Researcher: A loop phenylalanine, set between a helix and a run of aspartates, marks this site on a PucR family transcriptional regulator from an unclassified Streptomyces. The binder is a nanobody, numbered sequentially along its chain.

The target, possibly one domain of the protein: MPGITDEQAFKEAATRVVDLVFTDDDAYLDALPESVESAIATPLAEVYLALEEGRPLERLDRAVRLLVDVAGGVMSEMPPELADLLRELRFAGRGRT

The starting nanobody: EVQLVESGGGVVQPGGSLRLSCAASGFTSLFSWMYWYRQAAGIERELIATITTSGFTDYVDSVKGRFTISRDNSENTMYLQMNSLRAEDTGLYYCARWELTPPRTMYWGQGTLVTVSS

Predicted structure:
């Protein structure tokens, strides 16, 4: 397989981003800067949908590519742990087409 | 119990307008991000519009300029104003919202049918 990731590691990296944003007390979501919220709300929903069992991996590839692209414009404004997970997700998706 | 109920679908001619509503009830936390999706026969469900807690909106290209998402927080209701409707807009329209209590999931309404035909 080209790239540096296998399918499971890629899905796990995407899942960690979804799980971070939606914590038990929802304080994380409410505290996100508006710029971060506006950039990631749409593509994160697409990542979530693409993680459903039985969906083609190409859907997740496209959704993740969109998410990491728009997040790049607001990386300095987001909490450091979210930025770290997004960098890990970008790396896990590297070389995928 | 949590509930999303869509309404406002119907039959309309090309070029016409419809306004969809999504009434949310039973959620115990502040509103999260909400979405409109649609599904035409034989096609996977597609995201068409997003609204955030701060009121930011986003749309897919095929509906930009024709559809407007909005919300009324005092009524826990989200809307989709659909103008300049086309035959390809025909489908089942769903509202969706993140489930805020564990386990985390996106909660879906049952959908409202929009038919655009002459």
């Amino acid at each position: 397989m080209p790239g540096i990731t296998d399918e499971q590691a890629f899905k796990e990296a995407a899942t960690r981003v979804v799980d971070l944003v939606f914590t038990d007390d929802d304080a994380y979501l409410d505290a996100l800067p508006e710029s971060v919220e506006s950039a990631i709300a749409t593509p994160l929903a697409e990542v979530y949908l693409a993680l459903e069992e039985g969906r083609p991996l190409e859907r997740l590839d496209r959704a993740v590519r969109l998410l990491v692209d728009v997040a790049g414009g607001v990386m300095s404004e987001m909490p450091p742990e979210l930025a770290d997970l997004l960098r890990e997700l970008r790396f896990a998706g590297r070389g995928r087409t | 119990e949590v509930q999303l109920v869509e309404s406002g679908g119907g039959v309309v001619q090309p070029g016409g307008s419809l306004r969809l509503s999504c009434a949310a009830s039973g959620f115990t936390s502040l509103f999260s991000w909400m979405y409109w999706y649609r599904q035409a026969a034989g096609i996977e469900r597609e995201l068409i519009a997003t609204i955030t807690t701060s009121g930011f909106t986003d749309y897919v290209d095929s509906v930009k300029g024709r559809f407007t998402i909005s919300r009324d927080n005092s009524e826990n209701t989200m809307y989709l104003q659909m103008n300049s409707l086309r035959a390809e807009d025909t489908g089942l329209y769903y509202c969706a919202r993140w489930e805020l209590t564990p386990p985390r999931t996106m909660y879906w309404g049952q959908g409202t049918l929009v038919t655009v035909s002459s």

Modeller: That phenylalanine is the target's F22. All the structures and binding outcomes we discuss are computed, and none is an experimental measurement.

Researcher: The start is our working design. In its CDR2, T52 rests against target E37. What does T52R do?

Modeller: The predicted effect is strongly negative, and no reliable binding pose emerges. Arginine might complement a glutamate, but it is probably too long for a spot where binder W33, T53 and S54 already surround E37.

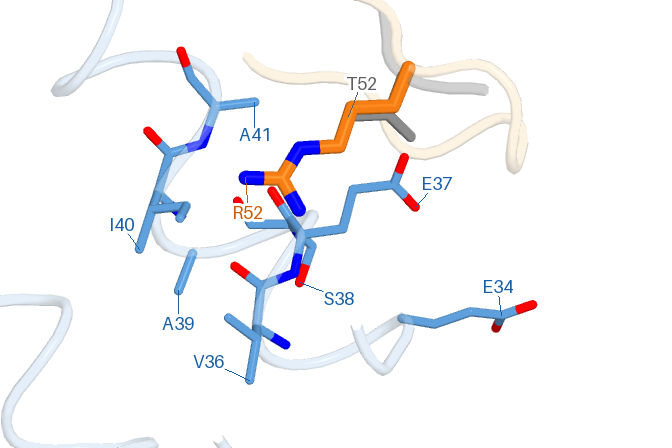
T52R overlaid on the starting pose near target E37 and S38, with the old side chain gray, the new one orange and target residues blue. Dashes in these pictures mark polar contacts in a single prediction; only those that persist from model to model count as bonds in the text.

Researcher: In CDR3, R104 hydrogen-bonds to the backbone of target F22 and T23 and forms a salt bridge with D24, while T105 hydrogen-bonds to target Y48. What about R104P+T105V?

Modeller: The pair is predicted to be deleterious, and its placement is uncertain. Neither new side chain can make those polar bonds, which may matter in this version of the loop.

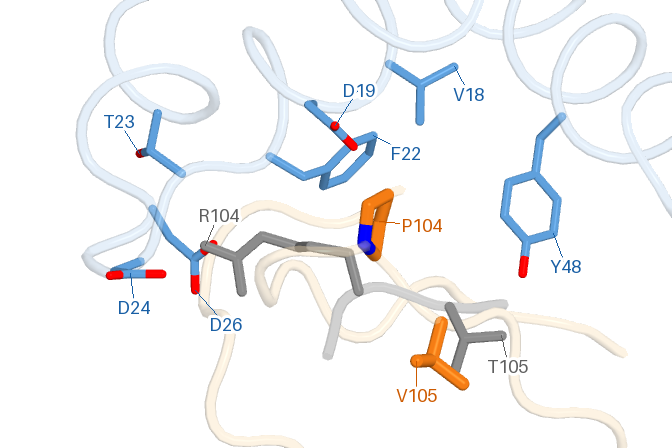
R104P+T105V on the starting pose, near target F22, D24 and Y48.

Researcher: Binder W98 lies against target F22 and Y48. Suppose it changes along with that arginine, in W98Y+R104Y?

Modeller: The predicted effect is negative and large. With no trustworthy pose, I can only suggest that tyrosine covers less of the aromatic patch than tryptophan. Either mutation could be responsible.

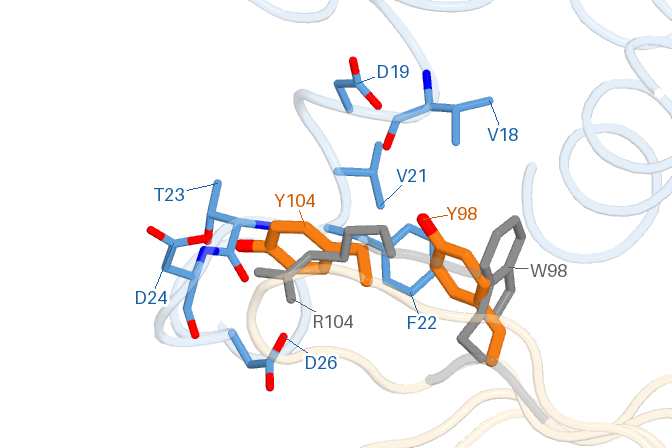
W98Y+R104Y on the starting pose, beside target F22, T23 and D24.

Researcher: And R104P alone, at the contact with target F22, T23 and D24?

Modeller: It is predicted to be strongly deleterious, with no dependable pose. The starting loop seems to rely on arginine's contacts. This candidate also fares worse than R104P+T105V, hinting that the surrounding sequence affects proline's cost.

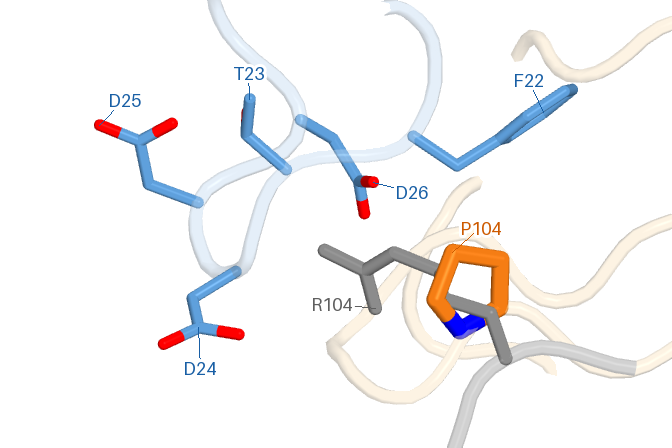
R104P on the starting pose, along target F22 to D26.

Researcher: W33 in CDR1 nestles among target V21, F22, L29, L32, I40, A41 and L44, and hydrogen-bonds to E37. How does W33F+R104H fare?

Modeller: The prediction is strongly negative, and the geometry is unresolved. Phenylalanine would fill less of that hydrophobic pocket and lacks the ring NH that bonds to E37, though replacing the arginine may also contribute.

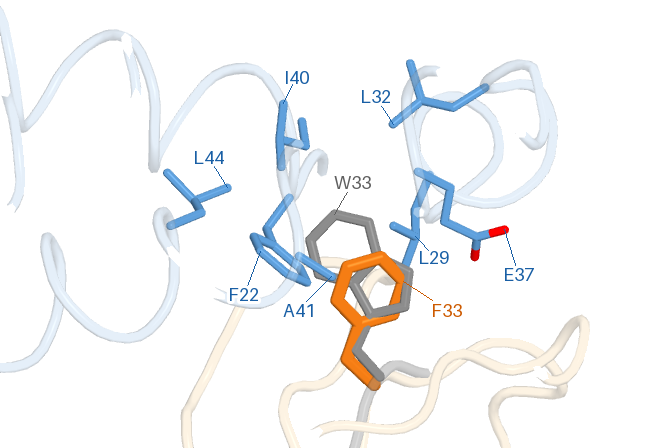
W33F on the starting pose, among target F22, L29, E37 and L44.

Researcher: What about W98K+R104N, changing the tryptophan on target F22 and Y48 and the arginine paired with target D24?

Modeller: This candidate is predicted to be highly deleterious and cannot be placed reliably. A flexible, charged lysine is plausibly a poor substitute for a broad ring, but its share of the loss is unknown.

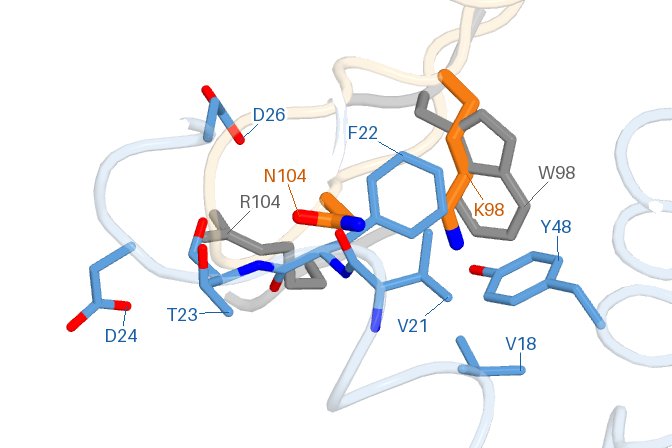
W98K+R104N on the starting pose, near target F22, D24 and Y48.

Researcher: W33L+R104Y replaces the pocket tryptophan and the same arginine. What happens?

Modeller: A large negative effect is predicted, without a credible pose. Leucine keeps the hydrophobic character but presumably leaves space unfilled, and tyrosine cannot form a salt bridge. The start remains the working design.

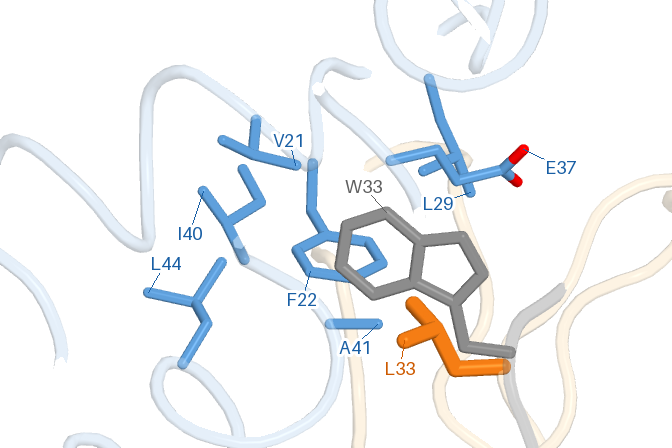
W33L on the starting pose, among target V21, F22, I40 and L44.

Researcher: T101 in CDR3 has no stable contact with the target. What does T101G do?

Modeller: It is predicted to be beneficial and joins the working design. G101 only grazes target T23 and D24. Elsewhere, binder R104 gains packing on target D19, while hydrogen bonds from binder R45 to target R59 and binder T105 to target Y48 disappear. Glycine's backbone freedom may let CDR3 settle more comfortably.

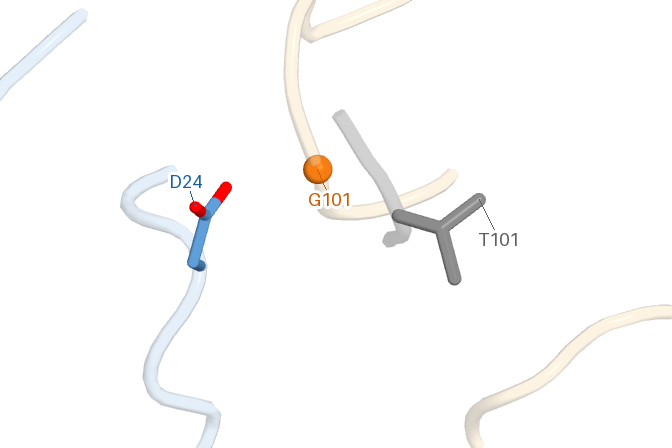
T101G beside target D24.

Researcher: Binder S29 hydrogen-bonds to target D26, and binder F56 leans on target S38. How about S29A+F56G?

Modeller: The predicted effect is positive, so both carry forward. The smaller residues hardly reach their old partners, but binder G101 gains a backbone-to-backbone hydrogen bond with target F22, and binder R104 reaches target Y48. The nanobody may be seating itself differently, though I cannot assign that to either mutation.

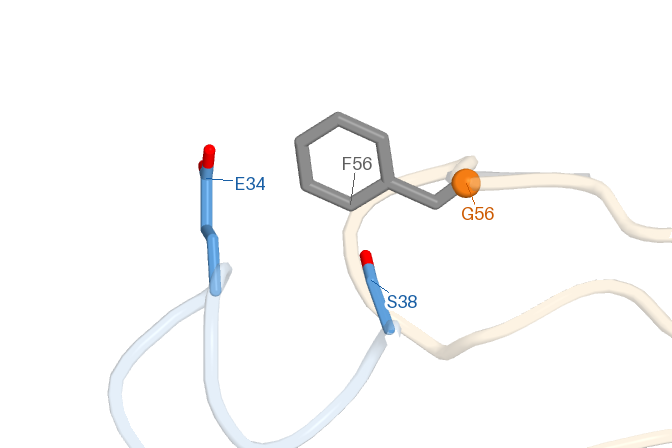
F56G near target E34 and S38.

Researcher: T53 in CDR2 touches target L29 and hydrogen-bonds to E37 through both backbone and side chain. And T53S?

Modeller: That is predicted to be about neutral, and the working design keeps threonine. Serine retains the bonds to E37 and loses the L29 contact, suggesting that the methyl group adds little.

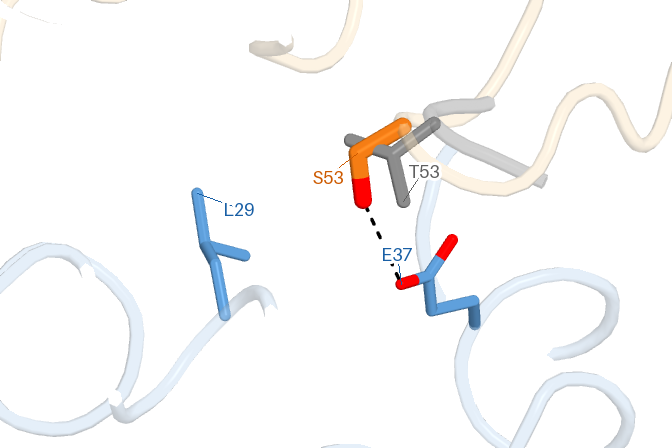
T53S beside target L29 and E37.

Researcher: Binder S54 touches target E34 and makes a backbone hydrogen bond to E37. Binder R104 now lies against target V18, F22 and Y48, with a salt bridge to D19. What of S54N+R104Y?

Modeller: The predicted effect is sharply negative. N54 keeps the E34 contact but loses the bond to E37. Y104 contacts target D19, F22 and T23 and bonds to the F22 backbone, without the salt bridge. The lost polar contacts or tyrosine's bulk could be responsible.

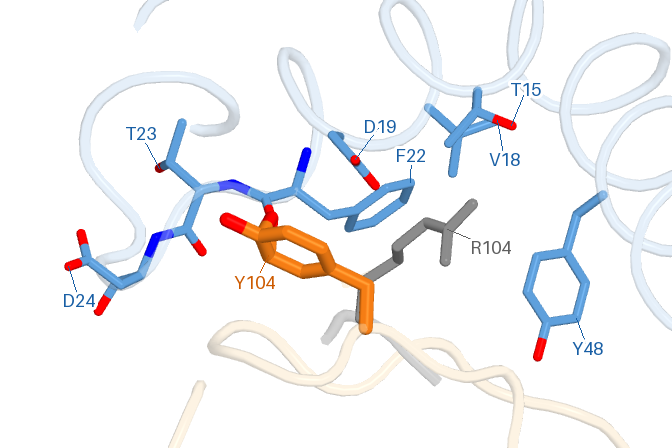
R104Y near target D19, F22 and T23.

Researcher: Consider A29S+L30P+F31I+R104P. In CDR1, A29 grazes target D26, L30 has no lasting contact, and F31 brushes target L29 and D30. Binder R104 still pairs with target D19.

Modeller: Together they are predicted to be beneficial, and all enter the working design. S29 rests on target D26, P30 skims it, and I31 just reaches target L29. P104 lies against target V18, D19 and F22.

Proline alone is strongly unfavorable in the starting design, so context evidently matters. Perhaps the loop containing G101 can present its ring to this patch, or the CDR1 mutations outweigh a remaining cost.

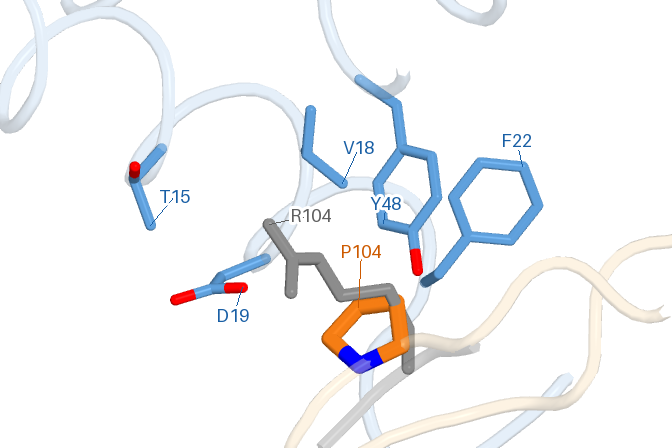
R104P beside target V18, D19 and F22.

Researcher: Binder I31 has that light contact with target L29, while binder Y35 covers target A41 and A45 and hydrogen-bonds to the A41 backbone. What does I31L+Y35A give?

Modeller: A strongly negative prediction, with no settled pose. I suspect Y35A, since alanine can neither cover those small helix residues nor supply the hydroxyl, but this candidate does not isolate it.

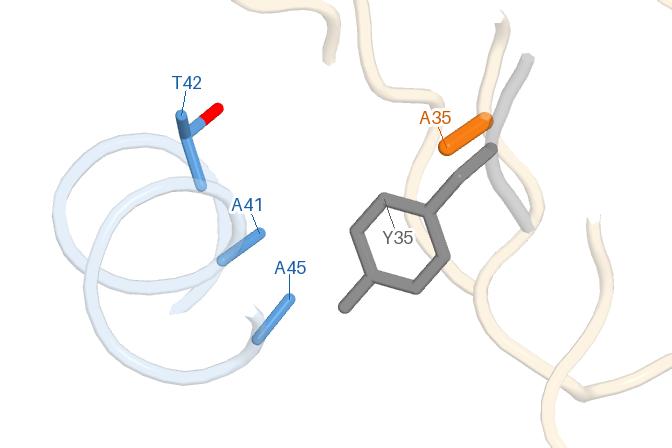
Y35A facing target A41, T42 and A45.

Researcher: Binder W33 still occupies its pocket, and binder T52 sits against target E37. How does W33L+T52N compare?

Modeller: It is predicted to be severely deleterious, and its contacts cannot be assigned. Position 104 is untouched here, which strengthens the suspicion that the pocket needs tryptophan, although T52N could also disturb the packing around E37.

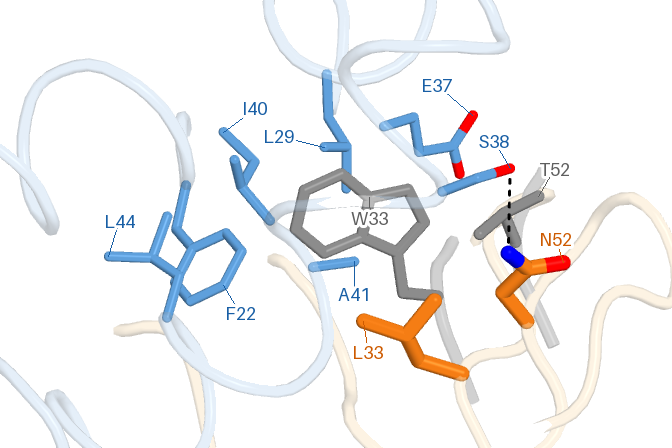
W33L+T52N near target F22, E37 and I40.

Researcher: W33Y+T50N puts another aromatic in the pocket position and changes a threonine that touches target A41 and hydrogen-bonds to T42. What is predicted?

Modeller: A large negative effect, with no convincing pose. Tyrosine can donate a hydrogen bond, but its shape and donor position differ from tryptophan's. Asparagine may also fit poorly against the helix.

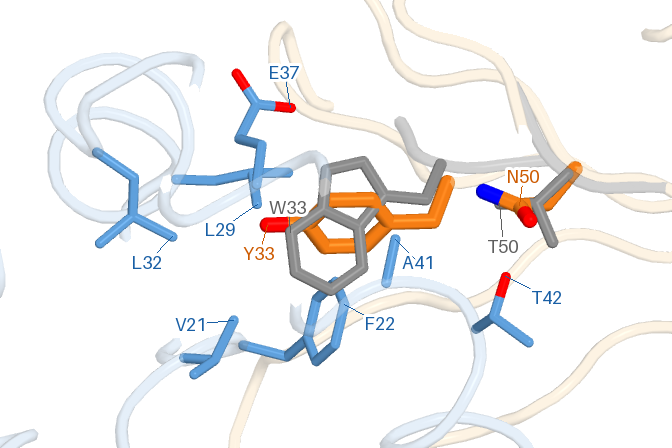
W33Y+T50N on the working design's pose, near target E37, A41 and T42.

Researcher: Binder G101 bonds backbone to backbone with target F22. What about G101W?

Modeller: The mutation is predicted to be deleterious. W101 lies against target D24, but the F22 bond is gone, and binder L100 loses its own D24 contact. Glycine outperforms both threonine and tryptophan here, probably because it lets the backbones approach closely.

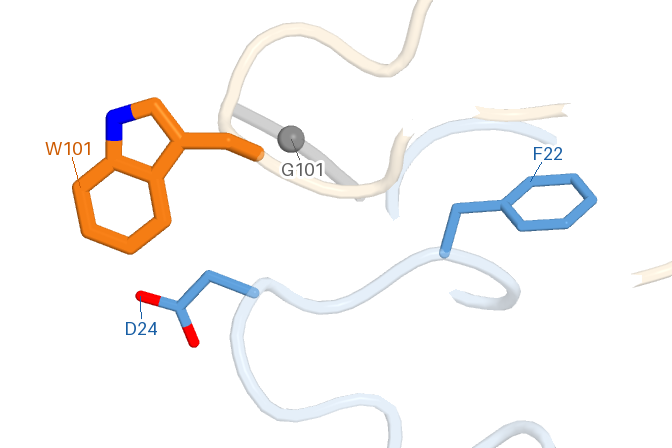
G101W beside target F22 and D24.

Researcher: Take S29H+S32Y+D58T+L100W. Binder S29 contacts target D26, and binder S32 grazes target F22 and L29. Binder D58 hydrogen-bonds to target T42, and binder L100 touches target F22, D24 and D26.

Modeller: The predicted effect is negative. H29 and T58 keep their partners, and Y32 presses against F22 and L29. W100 bonds to the backbone of target T23 and spreads over D24, D25 and D26, leaving F22. Binder S54 also gains a hydrogen bond to target E37. These mostly richer contacts do not explain the decline.

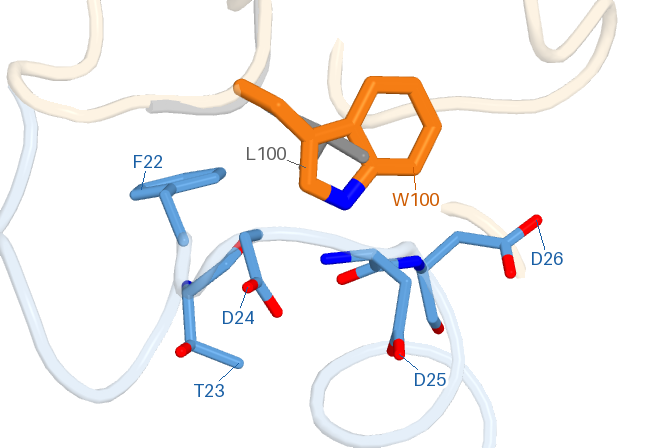
L100W along target F22 to D26.

Researcher: Binder W98 now spans target V18, F22, A45 and Y48, while binder T105 only brushes Y48. How does W98L+T105V do?

Modeller: It is predicted to be deleterious. L98 reaches only F22 and Y48, and V105 remains peripheral. Binder S54 gains a bond to target E37, and binder P104 gains packing and a backbone bond to target Y48. However, binder Y35, L100 and P104 lose packing on target A41, D24 and D19, respectively. Leucine probably underfills the patch, though V105 may contribute.

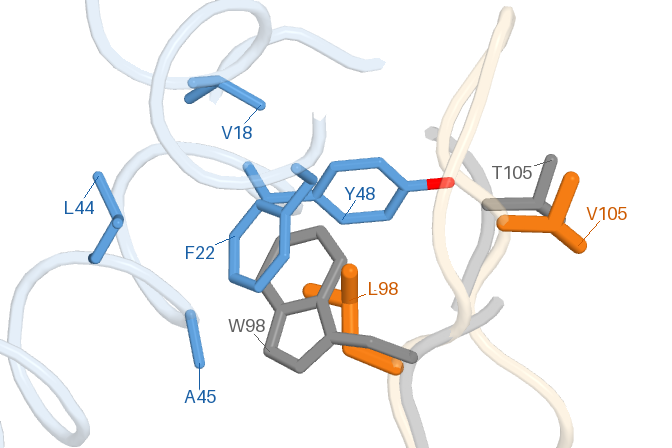
W98L+T105V near target V18, F22, A45 and Y48.

Researcher: Which design ranks highest overall?

Modeller: The working design carrying L30P+F31I+F56G+T101G+R104P, with position 29 back at serine. Its predicted advantage over the start is large, and its interface is modelled with confidence.

Its sequence: EVQLVESGGGVVQPGGSLRLSCAASGFTSPISWMYWYRQAAGIERELIATITTSGGTDYVDSVKGRFTISRDNSENTMYLQMNSLRAEDTGLYYCARWELGPPPTMYWGQGTLVTVSS

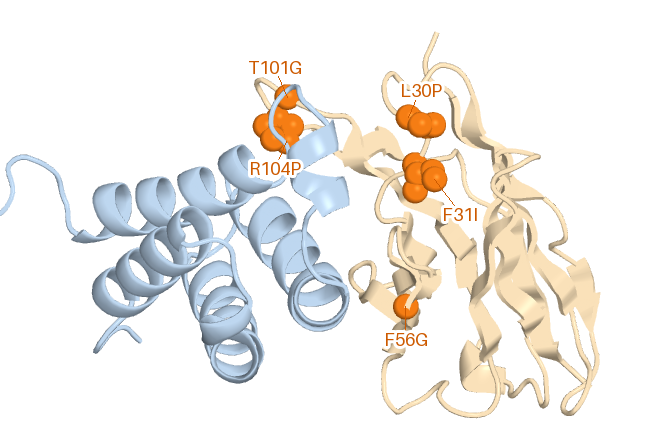
The whole final complex, with the target pale blue, the binder pale orange and side chains that differ from the start as orange spheres.

Researcher: What does this target want from a binder?

Modeller: The predictions favor an aromatic core: binder W33 in the hydrophobic pocket, Y35 over target A41 and A45, and W98 across target F22 and Y48. Every candidate replacing one ranks lower, although each also carries another mutation.

Around that core, they favor compact polar side chains in CDR2, with T50 and D58 bonding to target T42, T52 against target E37, and threonine or serine at 53. In the framework, E44 forms salt bridges with target R55 and R59, though no candidate tests it.

In CDR3, they favor glycine at 101, close to the target's F22 backbone. Position 104 depends on context: arginine suits the starting loop, while proline fits in the final combination. They disfavor shrinking the core aromatics, putting bulk at binder positions 52 or 101, and adding large rings merely to touch more of the target.